# Nanobody mutations at a monooxygenase surface

The target is an antibiotic biosynthesis monooxygenase from Pseudomonadota.

Target sequence: MIIVAGYLTVDPGQLTTFERAIAEVVDTVRKEDGCLHYSVLAEDRERGRINVTEVWRDQAAVDTHLAQPWIKDLFARVLPLIKSTDAPIYEVVGVRERHG

Starting nanobody: QVQLQESGGGLVQAGGSLRLSCAASGITLSGNDVAWYRQTPGKQRERIAIIILMDLKHYVDSVKGRFTISRDDAKNTMYLQMNSLIPEDTAVYYCNLKYVRGDYERDFWGRGTQVTVSS

Computed backbone of the complex, before any changes:
């Protein structure tokens, strides 16, 4: 299981543009095989800080996601807007049940 | 002490190629945003190529298709391959590492290397 969790920073004046681009794909991403969770939402609009949380079944699901032409088109539109990132990728060894 | 050191600049004729290198010490390039910038006299530095989110690459239109950014994690060095050079590419080229952890953010810069493209 793969988790991406952290933040992106964009210029605050570019935040609405970033959000519109994400909104075009978010429902499609959530329906991809192996997408367990996908959330890319503004956390601090004044700073242009965006919370990113993604959970993927395995690396193959991530690789398939990144290879989609419509994801490559998304990146072409949003990468220029990103000032910095703090969104590491975690390889997860297991999931515990919350309740016994 | 964090240091970034560019090399590989120089004089080249239009149509030629150069490869710039940026060696890092005191910090790893992997896991951080790394970029090449350039500056001509009287203008602000412009970011021309970047690697973010591990390995996503972006280029400004003026260099797309001619320049390639890459990173060698084993050598802790990044590169800018510059092909089909034109006089407008004449500038001082800087490597940059942006370190961001939560609210903490630092930019690290090399001293720059001059690239001069003659017609």
């Amino acid at each position: 299981m793969i988790i991406v969790a952290g933040y992106l920073t964009v210029d605050p004046g570019q935040l609405t543009t970033f959000e519109r681009a994400i909104a075009e794909v978010v429902d499609t991403v959530r329906k991809e095989d192996g997408c367990l969770h996908y959330s890319v939402l503004a956390e601090d609009r004044e700073r242009g800080r965006i919370n990113v949380t993604e959970v993927w079944r395995d690396q193959a699901a991530v690789d398939t996601h990144l290879a989609q032409p419509w994801i490559k088109d998304l990146f072409a539109r949003v990468l220029p807007l990103i000032k910095s990132t703090d969104a590491p990728i975690y390889e997860v060894v297991g999931v515990r049940e919350r309740h016994g | 002490q964090v240091q970034l050191q560019e090399s590989g600049g120089g004089l080249v004729q239009a149509g030629g190629s150069l490869r710039l290198s940026c060696a890092a010490s005191g910090i790893t390039l992997s896991g951080n945003d790394v970029a090449w910038y350039r500056q001509t006299p009287g203008k602000q530095r412009e970011r021309i190529a970047i690697i973010i989110l591990m390995d996503l690459k972006h280029y400004v239109d003026s260099v797309k298709g001619r320049f390639t950014i890459s990173r060698d994690d084993a050598k802790n060095t990044m590169y800018l391959q510059m092909n089909s050079l034109i006089p407008e590419d004449t500038a001082v080229y800087y490597c940059n590492l942006k370190y961001v952890r939560g609210d903490y953010e630092r930019d690290f810069w090399g001293r720059g290397t001059q690239v001069t493209v003659s017609s």

All structures and binding effects described here are computed predictions, not measurements. Residues are numbered sequentially along each chain, not by an antibody scheme.

The nanobody's CDR2 lies against a hydrophobic patch that includes target L8, F75, L79, P80 and I89. D33 in CDR1 and the framework's R47 hydrogen-bond to the target stretch from I82 to T85, while CDR3 reaches target D86, R47 and R49. Each variant is built on and compared with the reference, the best design so far.

## The interface margin

The first variant is V34I + K57I. Binder V34 has no steady target contact, and K57 only grazes target L79. The pair outperforms the starting design in silico and becomes the reference. Both isoleucines remain as peripheral as their predecessors, so the contacts do not explain the gain, and neither mutation can be credited alone.

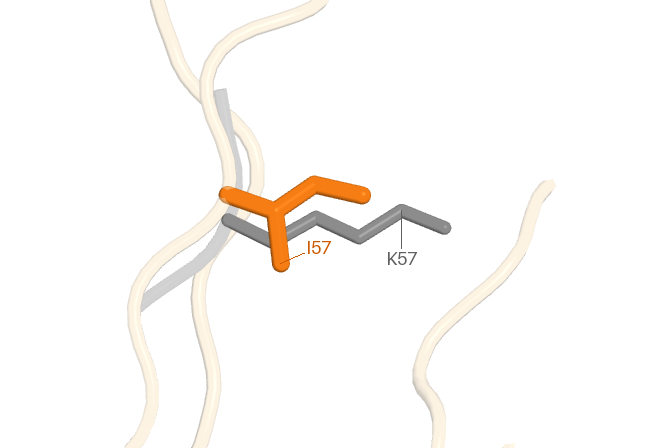
K57I, with the old side chain gray and the new one orange; target residues are blue in close-ups, but none is near enough to appear here. Each close-up shows one of several predicted models, with close polar atoms joined by dashes; only those that persist from model to model count as bonds in the text.

## CDR3 and the target's strands

V100W enlarges a binder valine that rests against target D86. Predicted affinity decreases sharply. The tryptophan spreads over target Y7, L8, T9, R49 and S84 through D86, and binder E105 gains a hydrogen bond to S84. Wider contact is not enough, perhaps because a large ring fits this partly polar surface poorly.

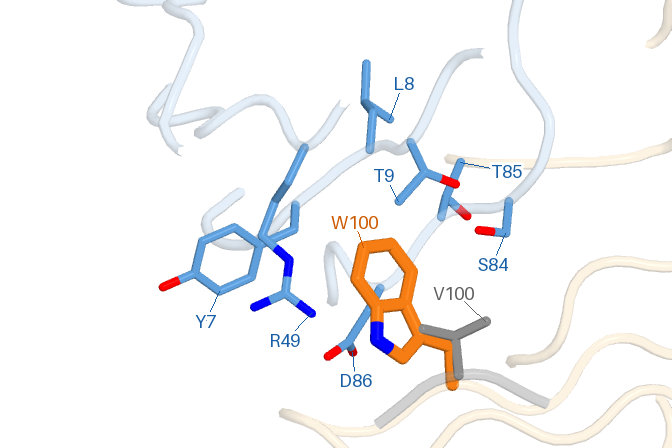
V100W with target Y7, L8, T9, R49 and S84 through D86.

K98W + D103Y replaces a binder lysine, now lying against target K83, and the aspartate that forms salt bridges with target R47 and R49. This is a much poorer predicted binder. W98 covers K83 and S84, while Y103 contacts and hydrogen-bonds to target Y7. Losing the charge pairing is a plausible cost, though the tryptophan may contribute.

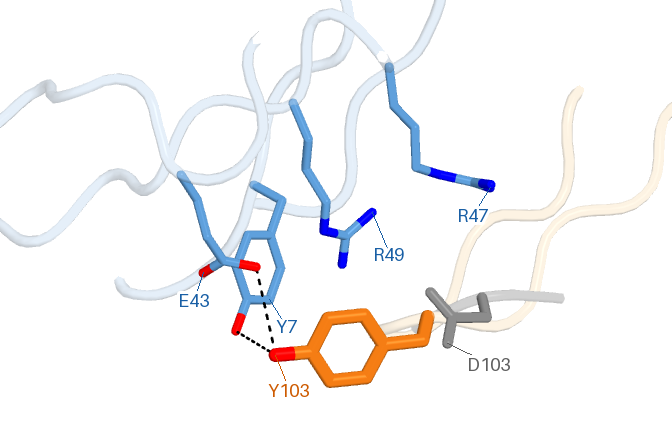
D103Y with target Y7, E43, R47 and R49.

Binder G102 hydrogen-bonds through its backbone to target D86. G102P is expected to hurt badly. Proline only brushes R49 and D86, and both that hydrogen bond and the salt bridge from binder D103 to R49 disappear. With its rigid ring and no backbone NH, proline probably cannot reproduce glycine's geometry.

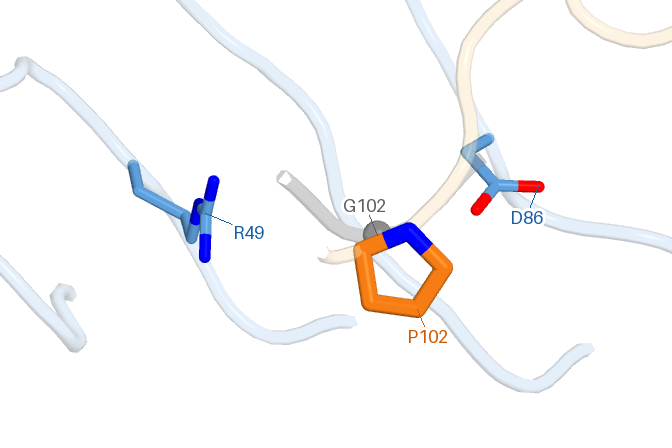
G102P with target R49 and D86.

V100K puts a positive charge in place of the binder valine beside target D86. The variant underperforms heavily in silico. Lysine forms no salt bridge with D86 and only skims it and target T9, S84 and T85. As with tryptophan, a compact side chain seems to fit better.

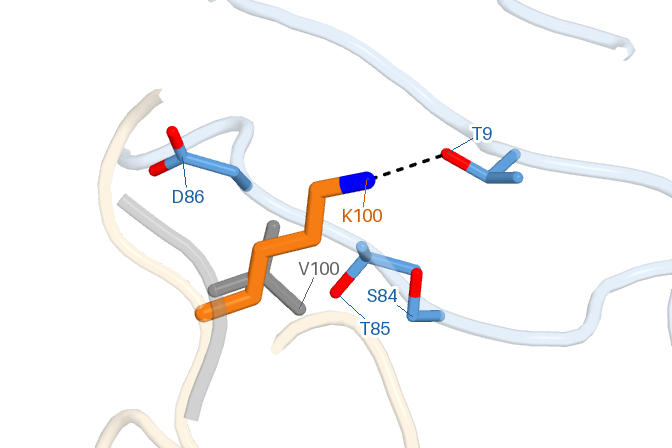
V100K with target T9, S84, T85 and D86.

## CDR2 and the neighboring CDR1

I52L + M54L alters two hydrophobic binder residues: I52 touches target L79, I82 and T85, and M54 touches I89. The combination is predicted to be harmful. L54 keeps I89, but L52 loses L79. Side-chain shape may matter as well as hydrophobicity, although either mutation could be responsible.

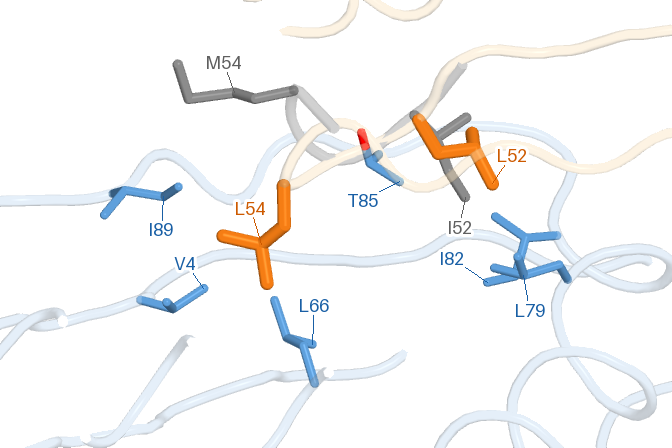
I52L + M54L with target V4, L66, L79, I82, T85 and I89.

Next comes D33E + R101H. Binder D33 sits against target S84 and T85, hydrogen-bonding to the backbone and side chain of T85, while R101 barely reaches D86. Predicted affinity falls steeply. The model cannot place this variant reliably, so its contacts are unknown. Glutamate may be too long for the T85 bonds, but its effect is not separated from histidine's.

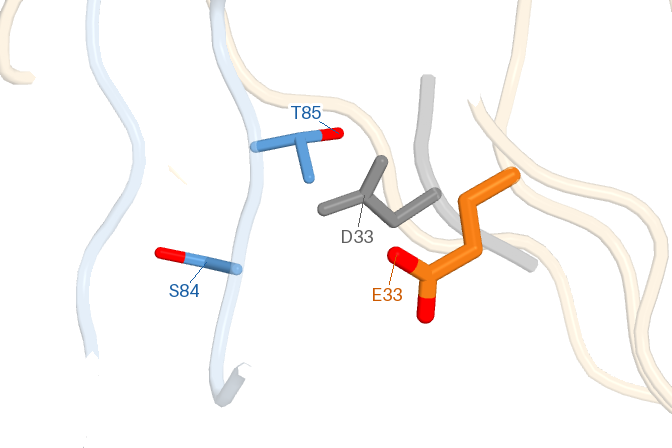
D33E with target S84 and T85.

Binder H58 rests on target L79 and P80, and H58L makes it aliphatic. The change is predicted to be very harmful. Leucine retains both partners, but binder R47 loses a hydrogen bond to the L79 backbone and binder K98 loses contact with K83. A flat ring may suit this helix surface better.

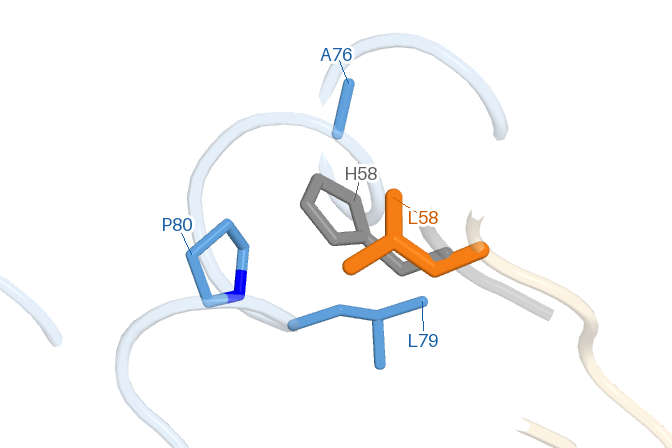
H58L with target A76, L79 and P80.

## Side chains facing T85, D86 and the arginines

D33A + V100A trims the binder aspartate bonded to target T85 and the valine against D86. The result is a far poorer predicted binder. No trustworthy binding arrangement emerges. Alanine cannot make aspartate's side-chain hydrogen bonds, a likely cost, though the smaller residue at 100 may also matter.

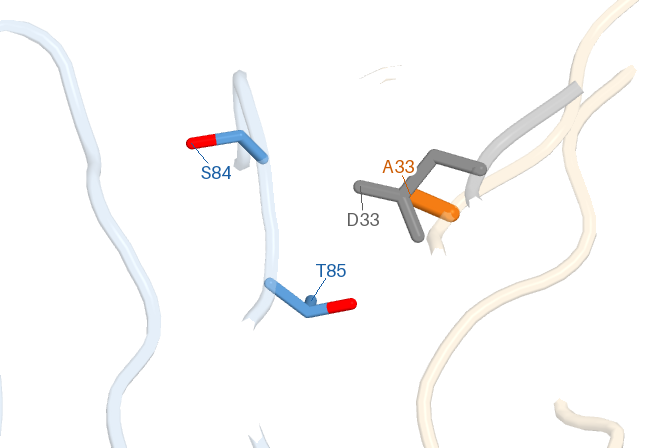
D33A with target S84 and T85.

M54L + D103L changes the binder methionine touching target I89 and the aspartate paired with target R47 and R49. This variant underperforms in silico. L54 has only slight contact with I89, and L103 lies against R49 with no charge to complement it. Either loss could account for the decline.

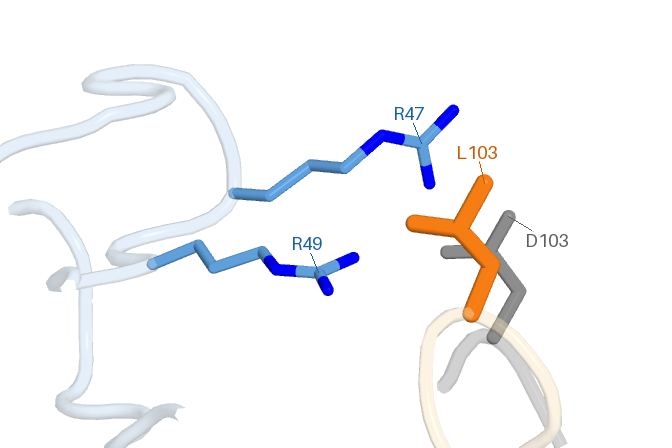
D103L with target R47 and R49.

V100L + G102I enlarges both binder residues that meet target D86, one by side-chain contact and the other by a backbone hydrogen bond. Together they are expected to hurt. L100 extends to target Y7, T9, S84 and T85, while I102 touches Y7 and moves its backbone bond to R49. Binder R101 and L53 also gain backbone bonds, to R49 and T85 respectively, but D103 loses its salt bridge to R49. The loop appears to settle into a less favorable arrangement.

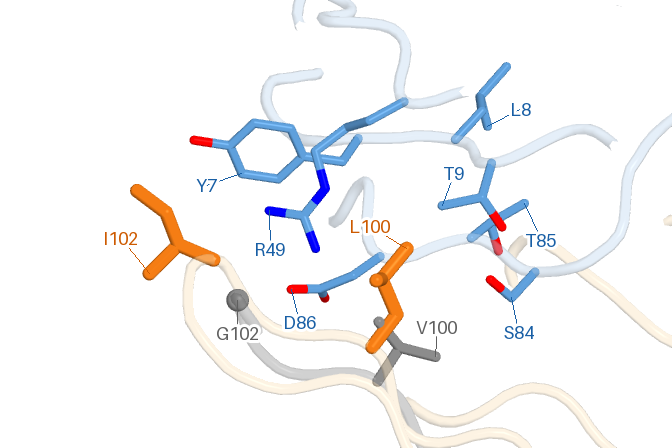
V100L + G102I with target Y7, L8, T9, R49 and S84 through D86.

V100A + G102T gives the same pair of D86 partners a smaller side chain at 100 and a polar one at 102. Predicted affinity decreases greatly. A100 hardly reaches target S84 through D86, while T102 touches Y7 and bonds through its backbone to R49. The D103 salt bridge to R49 is lost again, as is binder R47's bond to L79. Thinner packing and a shifted loop may both contribute.

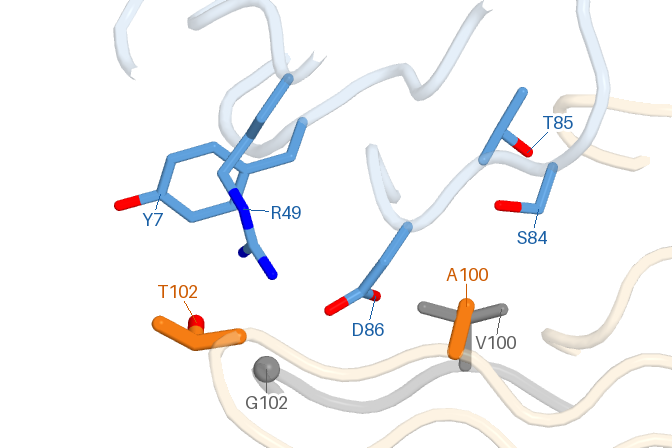
V100A + G102T with target Y7, R49 and S84 through D86.

G102S adds just a small side chain to the binder glycine bonded to target D86. It is expected to hurt substantially. Serine loses the backbone bond and only grazes R49 and D86, although binder L53 gains contact with target A87. Since serine, unlike proline, keeps its NH, the loop probably depends on glycine's flexibility or lack of bulk.

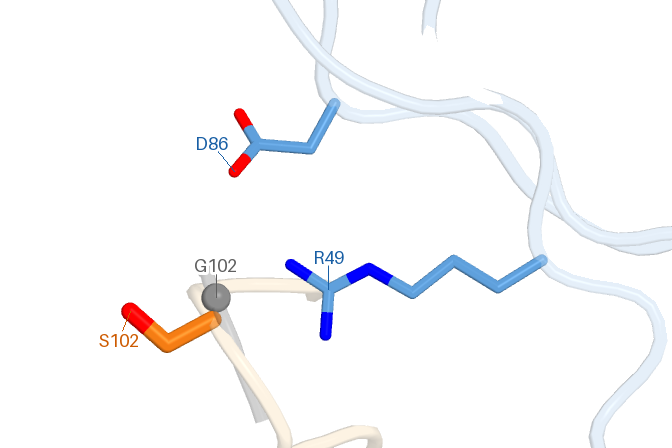
G102S with target R49 and D86.

## The hydrophobic patch and its T85 edge

H58Y swaps the binder ring lying on target L79 and P80 for a larger one. It is predicted to be harmless but brings no clear gain, so the reference keeps histidine. Tyrosine holds both contacts, consistent with a preference for a ring. Binder R47's bond to L79 disappears here too, so that loss alone is unlikely to explain the H58L result.

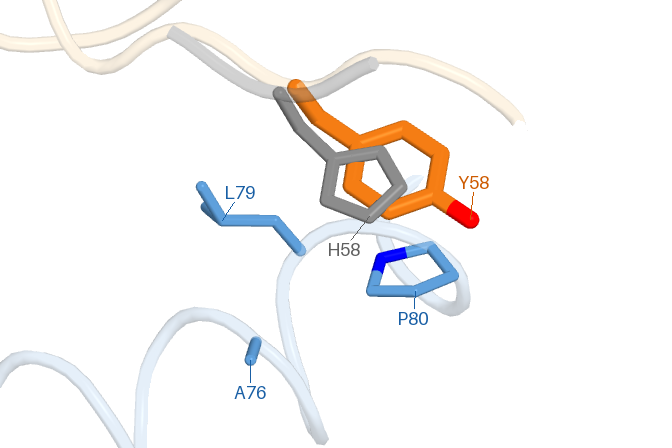
H58Y with target A76, L79 and P80.

Binder L53 touches target L8 and T85. L53F is a better predicted binder and becomes the reference. Phenylalanine keeps those partners and adds target V4, V52, F75 and A87. Binder M54 also gains V4 and H58 gains A76, while I52 loses T85 and binder R47 loses its L79 bond. The ring likely fills a hydrophobic pocket that leucine only partly occupies.

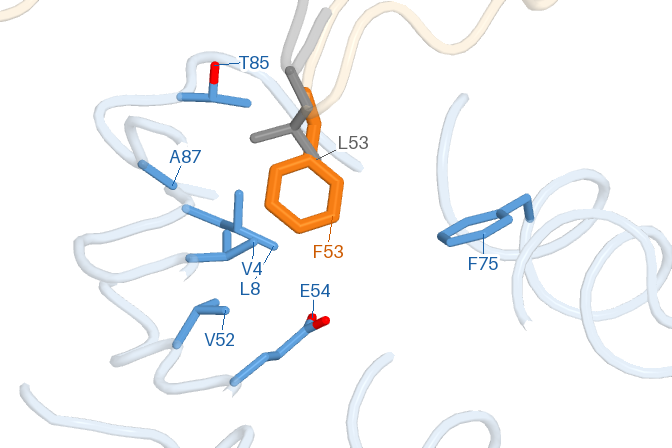
L53F with target V4, L8, V52, E54, F75, T85 and A87.

D33N removes the charge, while keeping the size, of the binder residue bonded to target T85. The variant strongly underperforms in silico. Asparagine preserves the S84 and T85 contacts, hydrogen bonds included. Elsewhere, binder F53 loses target V52, H58 loses A76 and binder R47 loses a bond to the P80 backbone, while I52 regains T85 and D103 regains its salt bridge to target R47. These shifts do not clearly explain so large a drop, which suggests that the carboxylate itself matters.

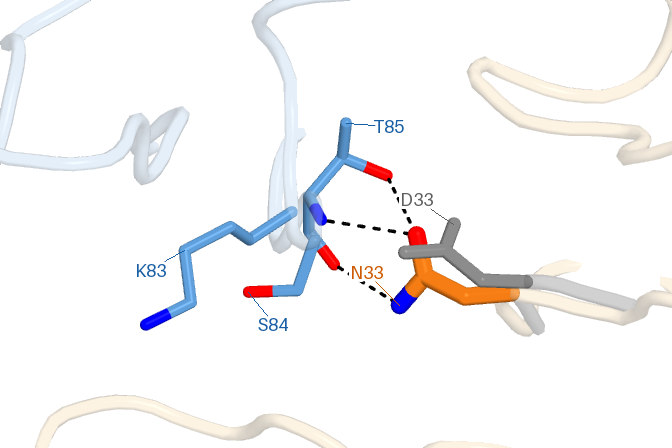
D33N with target K83, S84 and T85.

F53D puts an acid in place of the binder ring that contacts target V4, L8, V52, F75, T85 and A87. Predicted affinity drops markedly. Aspartate only brushes target T85, A87 and P88, and binder H58 loses A76. I52 and D103 recover the same contacts as with D33N, without compensating. A short, charged side chain presumably leaves the pocket unfilled and is costly to strip of water.

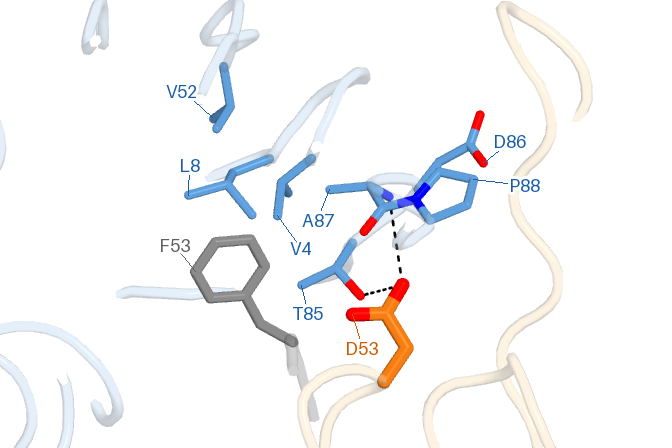
F53D with target V4, L8, V52 and T85 through P88.

## What the target wants

The best design carries V34I + K57I + L53F. It is a far better predicted binder than the starting nanobody, and its interface is modelled with confidence.

Final sequence: QVQLQESGGGLVQAGGSLRLSCAASGITLSGNDIAWYRQTPGKQRERIAIIIFMDLIHYVDSVKGRFTISRDDAKNTMYLQMNSLIPEDTAVYYCNLKYVRGDYERDFWGRGTQVTVSS

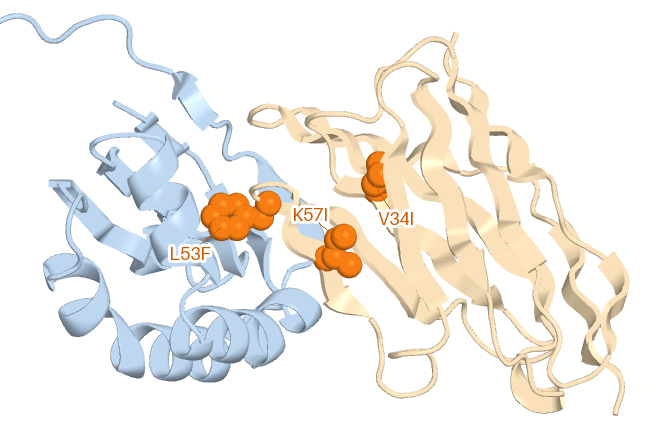
The final complex, with the target pale blue, the binder pale orange and the side chains of V34I, L53F and K57I as orange spheres.

The predictions favor a hydrophobic CDR2, with phenylalanine at binder position 53 filling the pocket around target V4, L8, V52 and F75. Binder I50, I52, M54 and L56 surround it, and position 58 suits a ring, histidine or tyrosine, against target L79 and P80. I34 and I57 are favored as a pair, for reasons the contacts leave open.

Along the polar edge, the predictions favor aspartate at binder 33 for target T85, and a compact valine at 100 and glycine at 102 for target D86. An acid at 103 facing target R49 also appears useful, although it is only replaced alongside other mutations. Binder R47 and K98, which hold target P80 and I82 through S84, are not tested alone.

The changes to avoid, on these predictions, are an acid at 53, leucine at 58, loss of the charge at 33, a bulky or basic residue at 100, and a side chain at 102. Extra bulk is expected to help in the hydrophobic pocket, but broader CDR3 contact brings no predicted gain in these variants.